The binder covers a patch of helices and neighbouring loops on an Fe-S oxidoreductase from an unclassified Sulfuricurvum. This surface mixes aromatic rings and small polar side chains with several acidic residues and a lysine.

Target sequence: MQTVIPATATTPKITIDKSRNFFSFEGESFPEDVKAFFDPIMSPIESHLRSLNDSQVTFEFFLTYFNSASTKVFFNLFTLLEDVSEFNLINVDWKFHAEDDTAEEFGREFQEDLSNVNFNFVAI

The binder is a nanobody (VHH) of 116 residues, which starts as: EVKLVESGGGLVQPGGSLRLSCAASGSTFNAIFMGWYRQTPGKQRDLVADILRSGRTFYGDSVKGRFTISRDNTKNTVYLQMNSLKPEDTAVYYCYGLGRGGKDYWGQGTQVTVSS

Folding the sequences together gives this model.
């Protein structure tokens, strides 16, 4: 079963497909209350990922802007992905417009502390 | 050890202005974001404004058009120019830095009080 949370002016489109281990975040992220928006989304994802063993998981990101509060949420998510990569094959596709140097640099910053996560850069 | 030191808070009348400054100690600190959060009694800290290393900015809806954030990367310093202050801007303002690996750095806070 796939769950799609539609984008708003301040929040990304989020796709959650636990049966296929596919998750995506697309658009802009600067919600007024980052905790209220993200906690209900991230908590079930964490529970699902920590229940997996010998599984393949794919996260896709195509983020054009996000503020510091959202950036912290994504750092926490990547820490979780590194944790679960000990028992699972974790793929991250970091998509960005080819001319968006800032988005690419964010991907490089997120990748820096990840050793077991397959982090792929996809210029569009 | 990185320490964030705020200055510029105080008491001001409605419609007035204040300029907050925050300097990071430690010459090697290179924050991804620097910014300001504020907290009123009984509430969580809210993001007021932040500024990316590249200069891209974000402002909370309640301060857009009245507040301006800027940063000097060579001094590891962030500034918040607060104009047209309202009583609802009364809060403790915390300097914030987001460093490598997502590590949070917080100042001790500076009180801003907007009152006639």
């Amino acid at each position: 079963m796939q769950t799609v949370i539609p984008a708003t002016a301040t929040t990304p489109k989020i796709t959650i497909d636990k049966s296929r281990n596919f998750f995506s975040f697309e658009g802009e992220s600067f919600p007024e209350d980052v905790k209220a928006f993200f906690d209900p989304i991230m908590s079930p994802i964490e529970s699902h990922l920590r229940s997996l063993n010998d599984s393949q998981v794919t996260f896709e990101f195509f983020l054009t802007y996000f503020n510091s509060a959202s950036t912290k949420v994504f750092f926490n998510l990547f820490t979780l992905l590194e944790d679960v990569s000990e028992f699972n094959l974790i793929n991250v596709d970091w998509k960005f417009h080819a001319e968006d140097d800032t988005a690419e640099e964010f991907g490089r910053e997120f990748q820096e502390d990840l050793s077991n996560v397959n982090f792929n850069f996809v210029a569009i | 050890e990185v320490k964030l030191v705020e200055s510029g808070g105080g008491l001001v009348q409605p419609g007035g202005s204040l300029r907050l400054s925050c300097a990071a100690s430690g010459s090697t600190f290179n924050a991804i974001f620097m910014g300001w959060y504020r907290q009123t009694p009984g509430k969580q800290r809210d993001l007021v404004a932040d500024i990316l290393r590249s200069g891209r900015t974000f402002y909370g809806d309640s301060v857009k058009g009245r507040f301006t954030i800027s940063r000097d990367n060579t001094k590891n310093t962030v500034y918040l120019q607060m104009n047209s202050l309202k009583p609802e801007d009364t809060a403790v303002y915390y300097c914030y830095g987001l460093g490598r690996g997502g590590k949070d750095y917080w100042g001790q806070g500076t009180q801003v009080t907007v009152s006639s």

Residues are numbered sequentially along each chain, not by an antibody scheme. Every structure and binding outcome here comes from prediction, not measurement. Each trial mutates the current lead, initially the starting design, and is judged against it.

## Trial 1: F58N

With F58N, predicted affinity stays about level, so the lead is unchanged. The binder's Phe58, in CDR2, rests against target Phe30 and Asn67, whereas asparagine meets target Tyr65. The new contact may offset those lost.

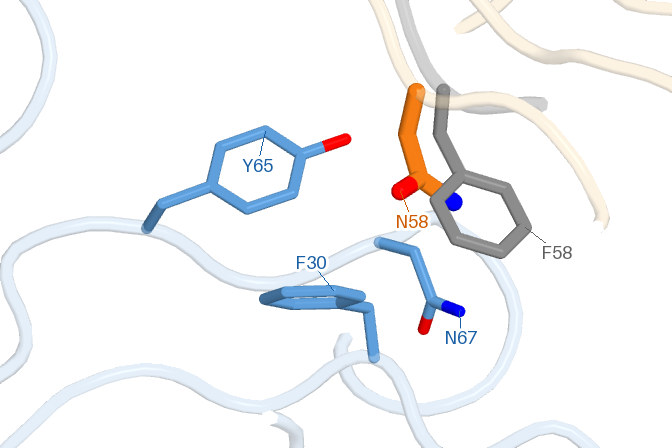
F58N, with the old side chain in gray, the new in orange, and target Phe30, Tyr65 and Asn67 in blue. The close-ups each come from a single predicted structure, whose polar contacts are dashed; some don't hold up in repeat predictions, and the text doesn't count them.

## Trial 2: T57W

With T57W in place, the nanobody is expected to bind about as well, and the mutation is not kept. Both side chains at this CDR2 position only graze target Tyr65, so the large ring apparently adds little.

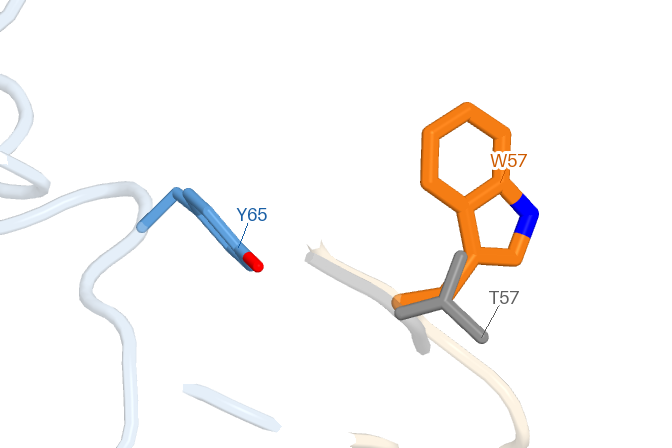
T57W beside target Tyr65.

## Trial 3: D50N

Under D50N, predicted binding is far worse. In the lead, CDR2 Asp50 hydrogen-bonds to both the backbone and side chain of target Ser68; the variant cannot be placed reliably on the target. Asparagine is nearly the same size, which suggests that the site needs the charged carboxylate as an acceptor.

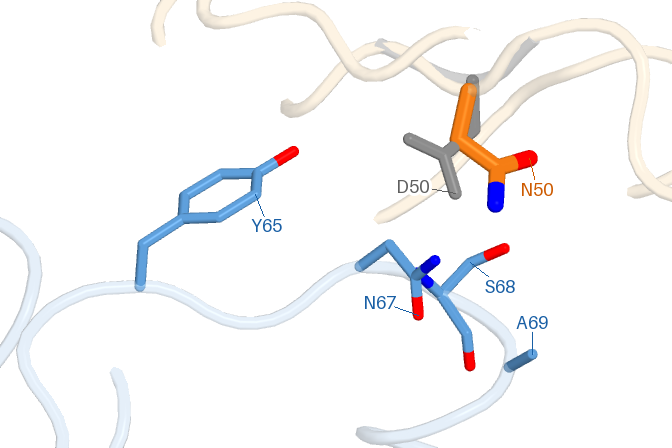
D50N laid onto the earlier design's pose, with target Tyr65, Asn67, Ser68 and Ala69.

## Trial 4: F33N/Y96L/D104Y

In silico, F33N/Y96L/D104Y should lower affinity sharply. The lead's CDR1 Phe33 lies against target Asn67, Ser68, Thr71 and Phe106. In CDR3, Tyr96 skims target Ser68 and Asp104 forms a salt bridge with target Lys72. No dependable complex emerges, perhaps through lost aromatic packing, but the mutations cannot be judged separately.

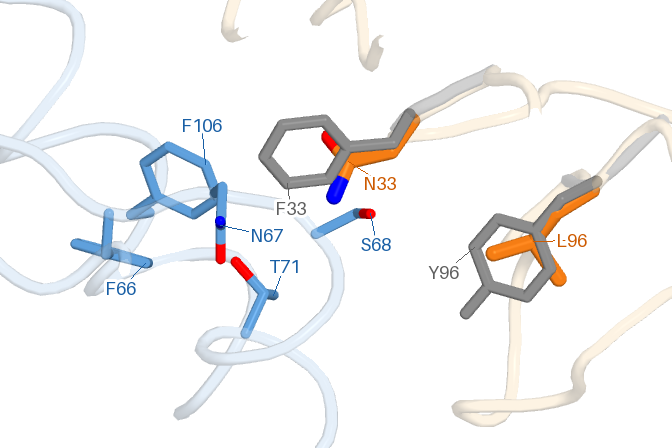
F33N/Y96L laid onto the earlier design's pose, with target Phe66, Asn67, Ser68, Thr71 and Phe106.

## Trial 5: I32L

With I32L, predicted affinity improves, and this variant becomes the current lead. Both CDR1 side chains contact target Phe75, Phe106 and Glu109, so the contacts alone do not explain the gain. Leucine branches farther from the backbone and may fit the two rings more comfortably.

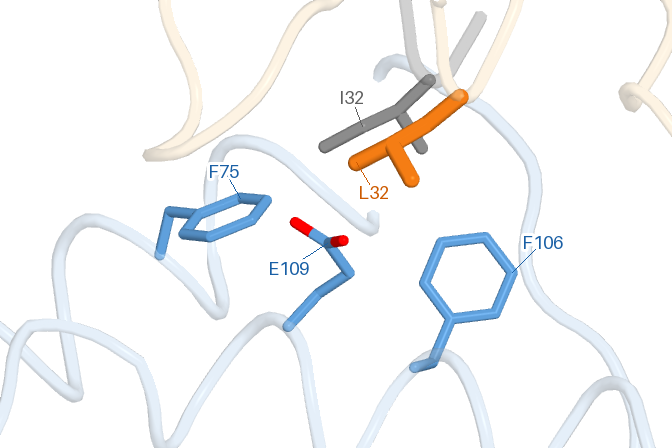
I32L with target Phe75, Phe106 and Glu109.

## Trial 6: L32F/F58V/G102A

Carrying L32F/F58V/G102A, the nanobody is expected to bind far worse, and its placement becomes uncertain. The mutations alter Leu32 beside target Phe75 and Phe106, Phe58 beside target Phe30, and CDR3 Gly102, whose backbone hydrogen-bonds to target Lys72. Crowding by the new ring or reduced backbone freedom could contribute.

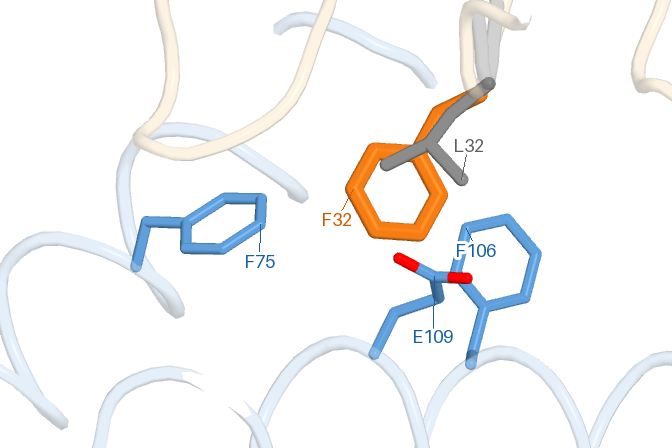
L32F with target Phe75, Phe106 and Glu109.

## Trial 7: F33L/S54Y/G101S

Under F33L/S54Y/G101S, modelled binding is much weaker, with no trustworthy arrangement of the partners. In the lead, CDR2 Ser54 only brushes target Thr102, and CDR3 Gly101 is similarly marginal. Losing the well-connected ring of binder Phe33 is therefore a plausible cause, though unproven.

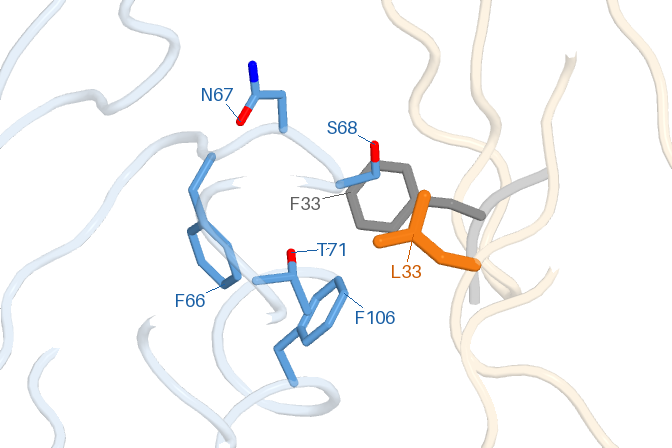
F33L with target Phe66, Asn67, Ser68, Thr71 and Phe106.

## Trial 8: R56Y

By computation, R56Y should lower affinity greatly. Tyrosine preserves this CDR2 position's contact with target Tyr65 but loses its salt bridge to target Glu28. Meanwhile, binder Arg53 gains a bridge to target Glu109, and binder Phe58 reaches Tyr65. The lost charge pair need not be the cause, since a bulky ring may simply fit poorly here.

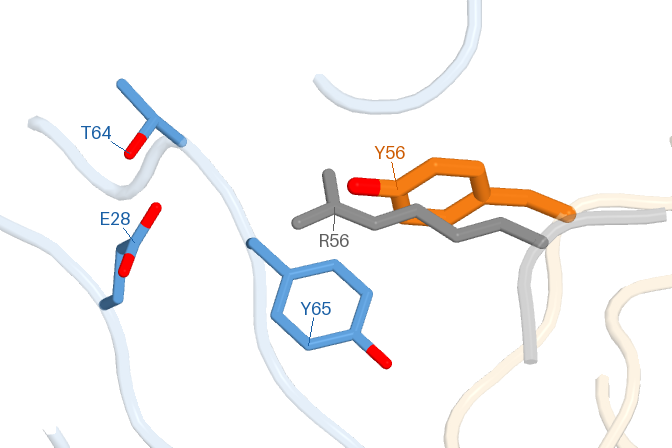
R56Y with target Glu28, Thr64 and Tyr65.

## Trial 9: F33N/L52P/L98Y

With F33N/L52P/L98Y, predicted affinity falls far below the current lead's, and no reliable binding geometry is found. The binder loses its Phe33 ring, CDR2 Leu52 against target Phe106, and CDR3 Leu98 against target Thr71. Disturbing so much hydrophobic packing together is probably costly, and proline may also distort its loop.

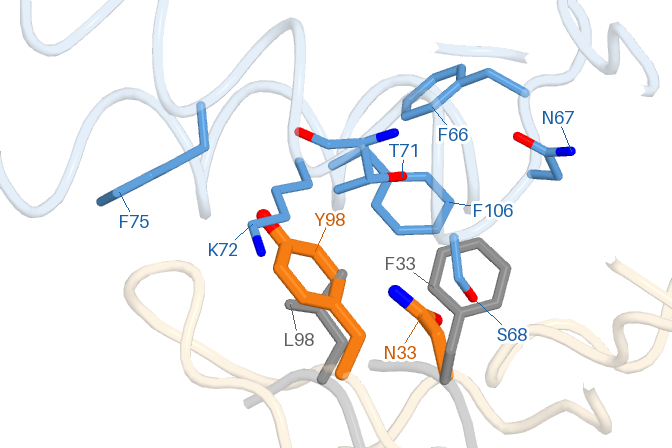
F33N/L98Y with target Phe66, Asn67, Ser68, Thr71, Lys72, Phe75 and Phe106.

## Trial 10: D104E

With D104E in place, the nanobody is predicted to bind better, and the mutation joins I32L in the current lead. Aspartate forms a salt bridge with target Lys72, while the longer glutamate lies against that lysine without one. Extra reach may suit CDR3, but these contacts do not clearly explain the improvement.

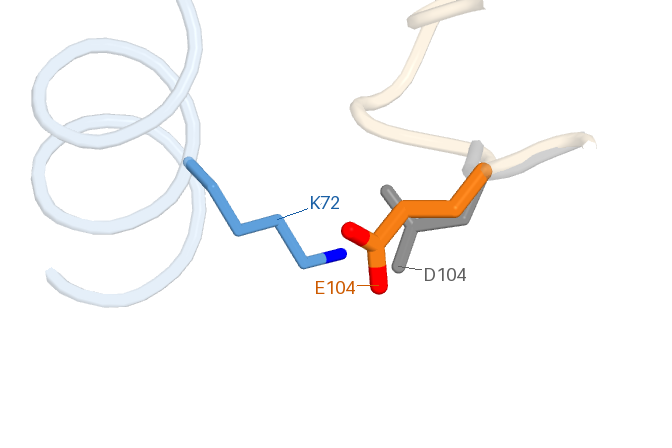
D104E beside target Lys72.

## Trial 11: F58L

Under F58L, computed binding is far worse. Leucine still touches target Phe30 and Asn67 and adds Tyr65. However, packing is lost between binder framework Leu47 and target Asn67, and between binder Asp50 and target Ser68. Since asparagine is tolerated here, a shift caused by leucine's shape seems likelier than a strict need for a ring.

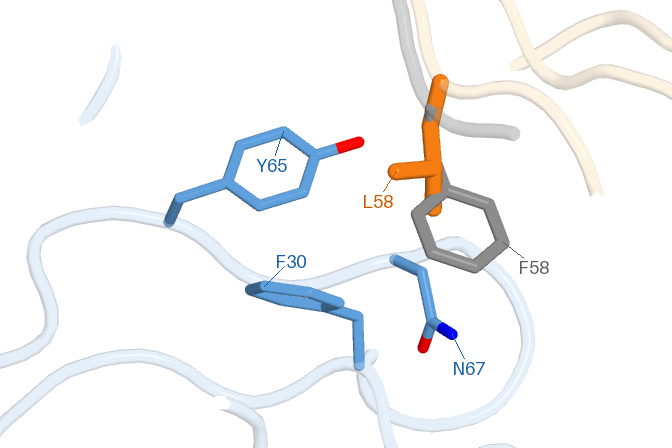
F58L with target Phe30, Tyr65 and Asn67.

## Trial 12: G101N

In silico, G101N should lower affinity. Glycine scarcely reaches target Phe75 and Asp113, whereas asparagine sits against Asp113 and hydrogen-bonds to it. Binder framework Asp61 also gains a backbone hydrogen bond to target Glu32. These additions leave the decline unexplained: more contacts need not mean a better design.

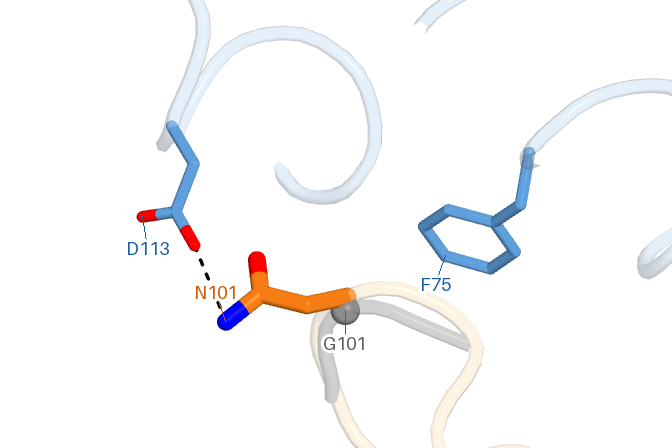
G101N with target Phe75 and Asp113.

## Trial 13: T57M

With T57M, predicted affinity is essentially retained, and the lead stands. In this lead, binder Thr57 makes a backbone hydrogen bond to target Tyr65, which methionine only grazes. As with tryptophan, the side chain's identity seems to matter little.

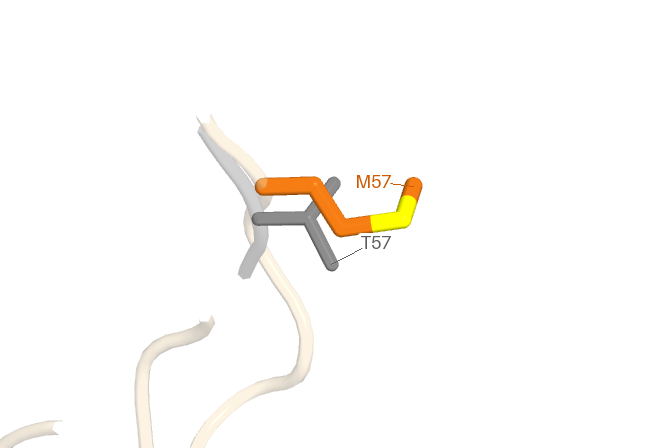
T57M, with no target residue close enough to be drawn.

## Trial 14: D50Q/R56W/F58Q

Bearing D50Q/R56W/F58Q, the nanobody is expected to bind far worse and cannot be positioned with confidence. These mutations replace the CDR2 residues that engage target Ser68, Glu28 and Phe30, respectively. Judging from D50N, losing the carboxylate might be enough by itself.

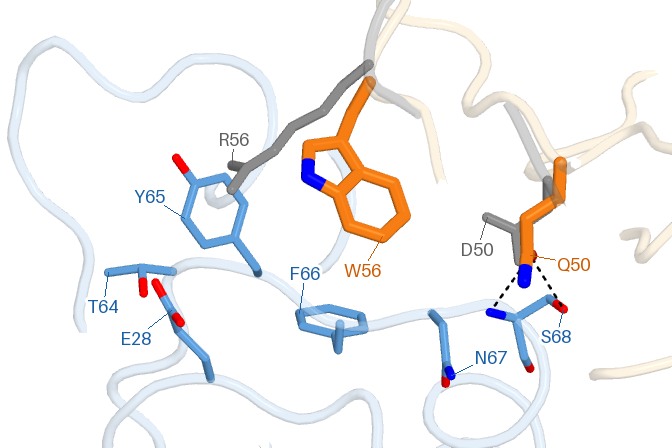
D50Q/R56W with target Glu28, Thr64, Tyr65, Phe66, Asn67 and Ser68.

## Trial 15: L52Q/F58Y/G101S

Under L52Q/F58Y/G101S, predicted binding is better, and all three enter the current lead. Binder Gln52 keeps the contact with target Phe106, reaches Tyr65 and hydrogen-bonds to the Phe66 backbone. Binder Tyr58 stays against target Phe30 and Asn67 while adding a hydrogen bond to Glu32. Binder Ser101 hydrogen-bonds to target Asp113.

Elsewhere, binder Phe33 and Asp61 gain contacts with target Phe66 and Glu32, respectively, while binder Tyr37 and Leu47 lose theirs with target Ser68 and Asn67. Adding polar bonds while keeping most packing plausibly helps, but no single mutation can take the credit.

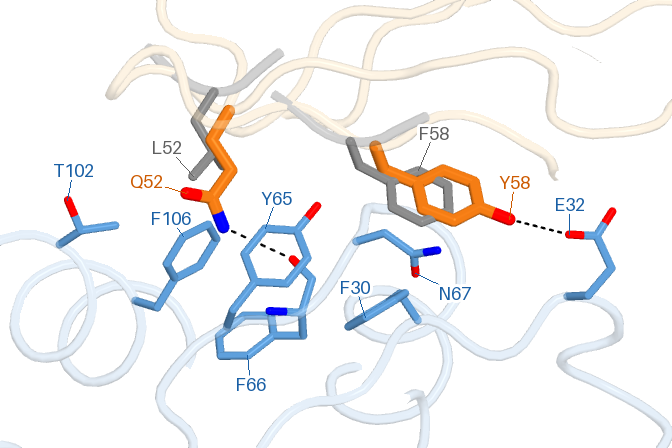
F58Y/L52Q with target Phe30, Glu32, Tyr65, Phe66, Asn67, Thr102 and Phe106.

## Trial 16: R56M/T57E/L98F

By computation, R56M/T57E/L98F should reduce affinity steeply. Binder Met56 touches target Tyr65 but cannot form the Glu28 salt bridge, and binder Glu57 remains peripheral. Binder Leu98 contacts target Ser68 and Thr71; its replacement meets Thr71, Lys72 and Phe75. Binder Leu32 loses Phe75, so the larger ring may be displacing it, although the other mutations could contribute.

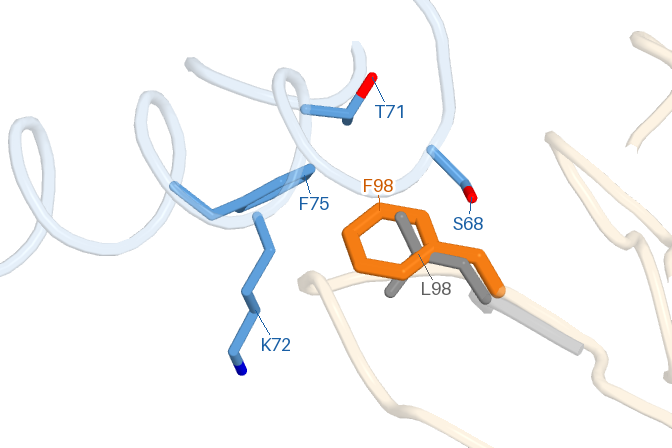
L98F with target Ser68, Thr71, Lys72 and Phe75.

## Trial 17: T28I/R56N/S101G

With T28I/R56N/S101G, predicted affinity is about the same, and the lead is unchanged. Binder position 28, in CDR1, has no consistent target contact before or after. Binder Asn56 keeps target Tyr65 without the Glu28 bridge, binder Gly101 gives up the hydrogen bond to target Asp113, and binder Leu47 regains target Asn67. Neither lost bond appears essential in this combination.

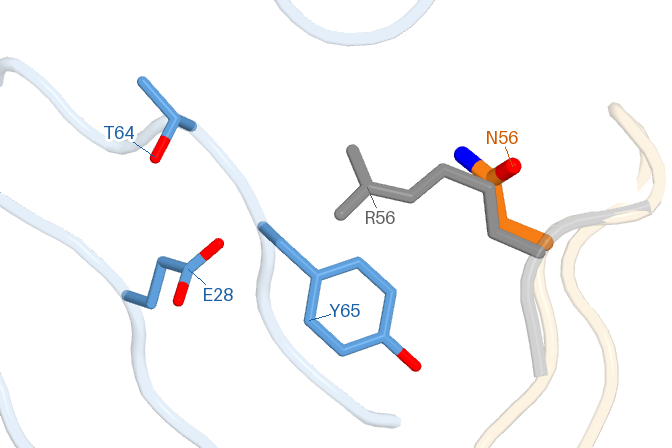
R56N with target Glu28, Thr64 and Tyr65.

## The resulting design

The best design comes from trial 15 and carries I32L/L52Q/F58Y/G101S/D104E. It is predicted to bind far better than the starting nanobody, with a confidently modelled interface.

Final sequence: EVKLVESGGGLVQPGGSLRLSCAASGSTFNALFMGWYRQTPGKQRDLVADIQRSGRTYYGDSVKGRFTISRDNTKNTVYLQMNSLKPEDTAVYYCYGLGRSGKEYWGQGTQVTVSS

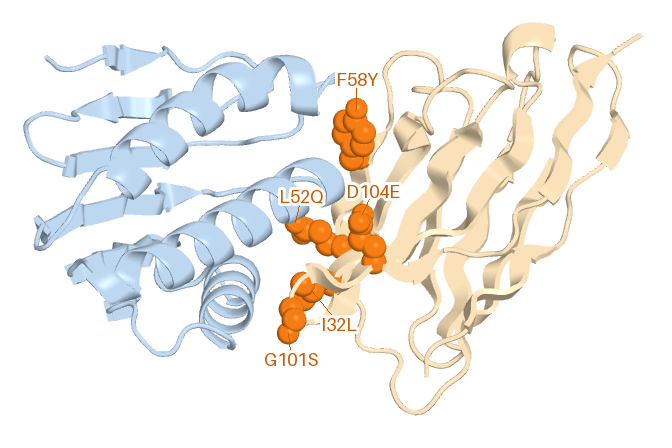
The final complex, with the target in pale blue, the binder in pale orange and side chains that differ from the start as orange spheres.

## What this target wants

The predictions favor a carboxylate at binder position 50 facing target Ser68, together with hydrophobic packing. Binder Leu32 suits target Phe75 and Phe106. Binder Phe33 and Leu98, both against target Thr71, and Gly102 look worth keeping, though they are changed only in combinations.

Around these, the predictions favor binder Glu104 against target Lys72 and, as a group, the hydrogen-bond donors Gln52, Tyr58 and Ser101 on the binder. Binder position 57 is permissive, and position 56 takes arginine or, in one combination, asparagine.

The binder substitutions to avoid are asparagine at 50 or 101, tyrosine at 56 and leucine at 58. With less certainty, the predictions also disfavor removing the ring at 33 or introducing one at 32 or 98.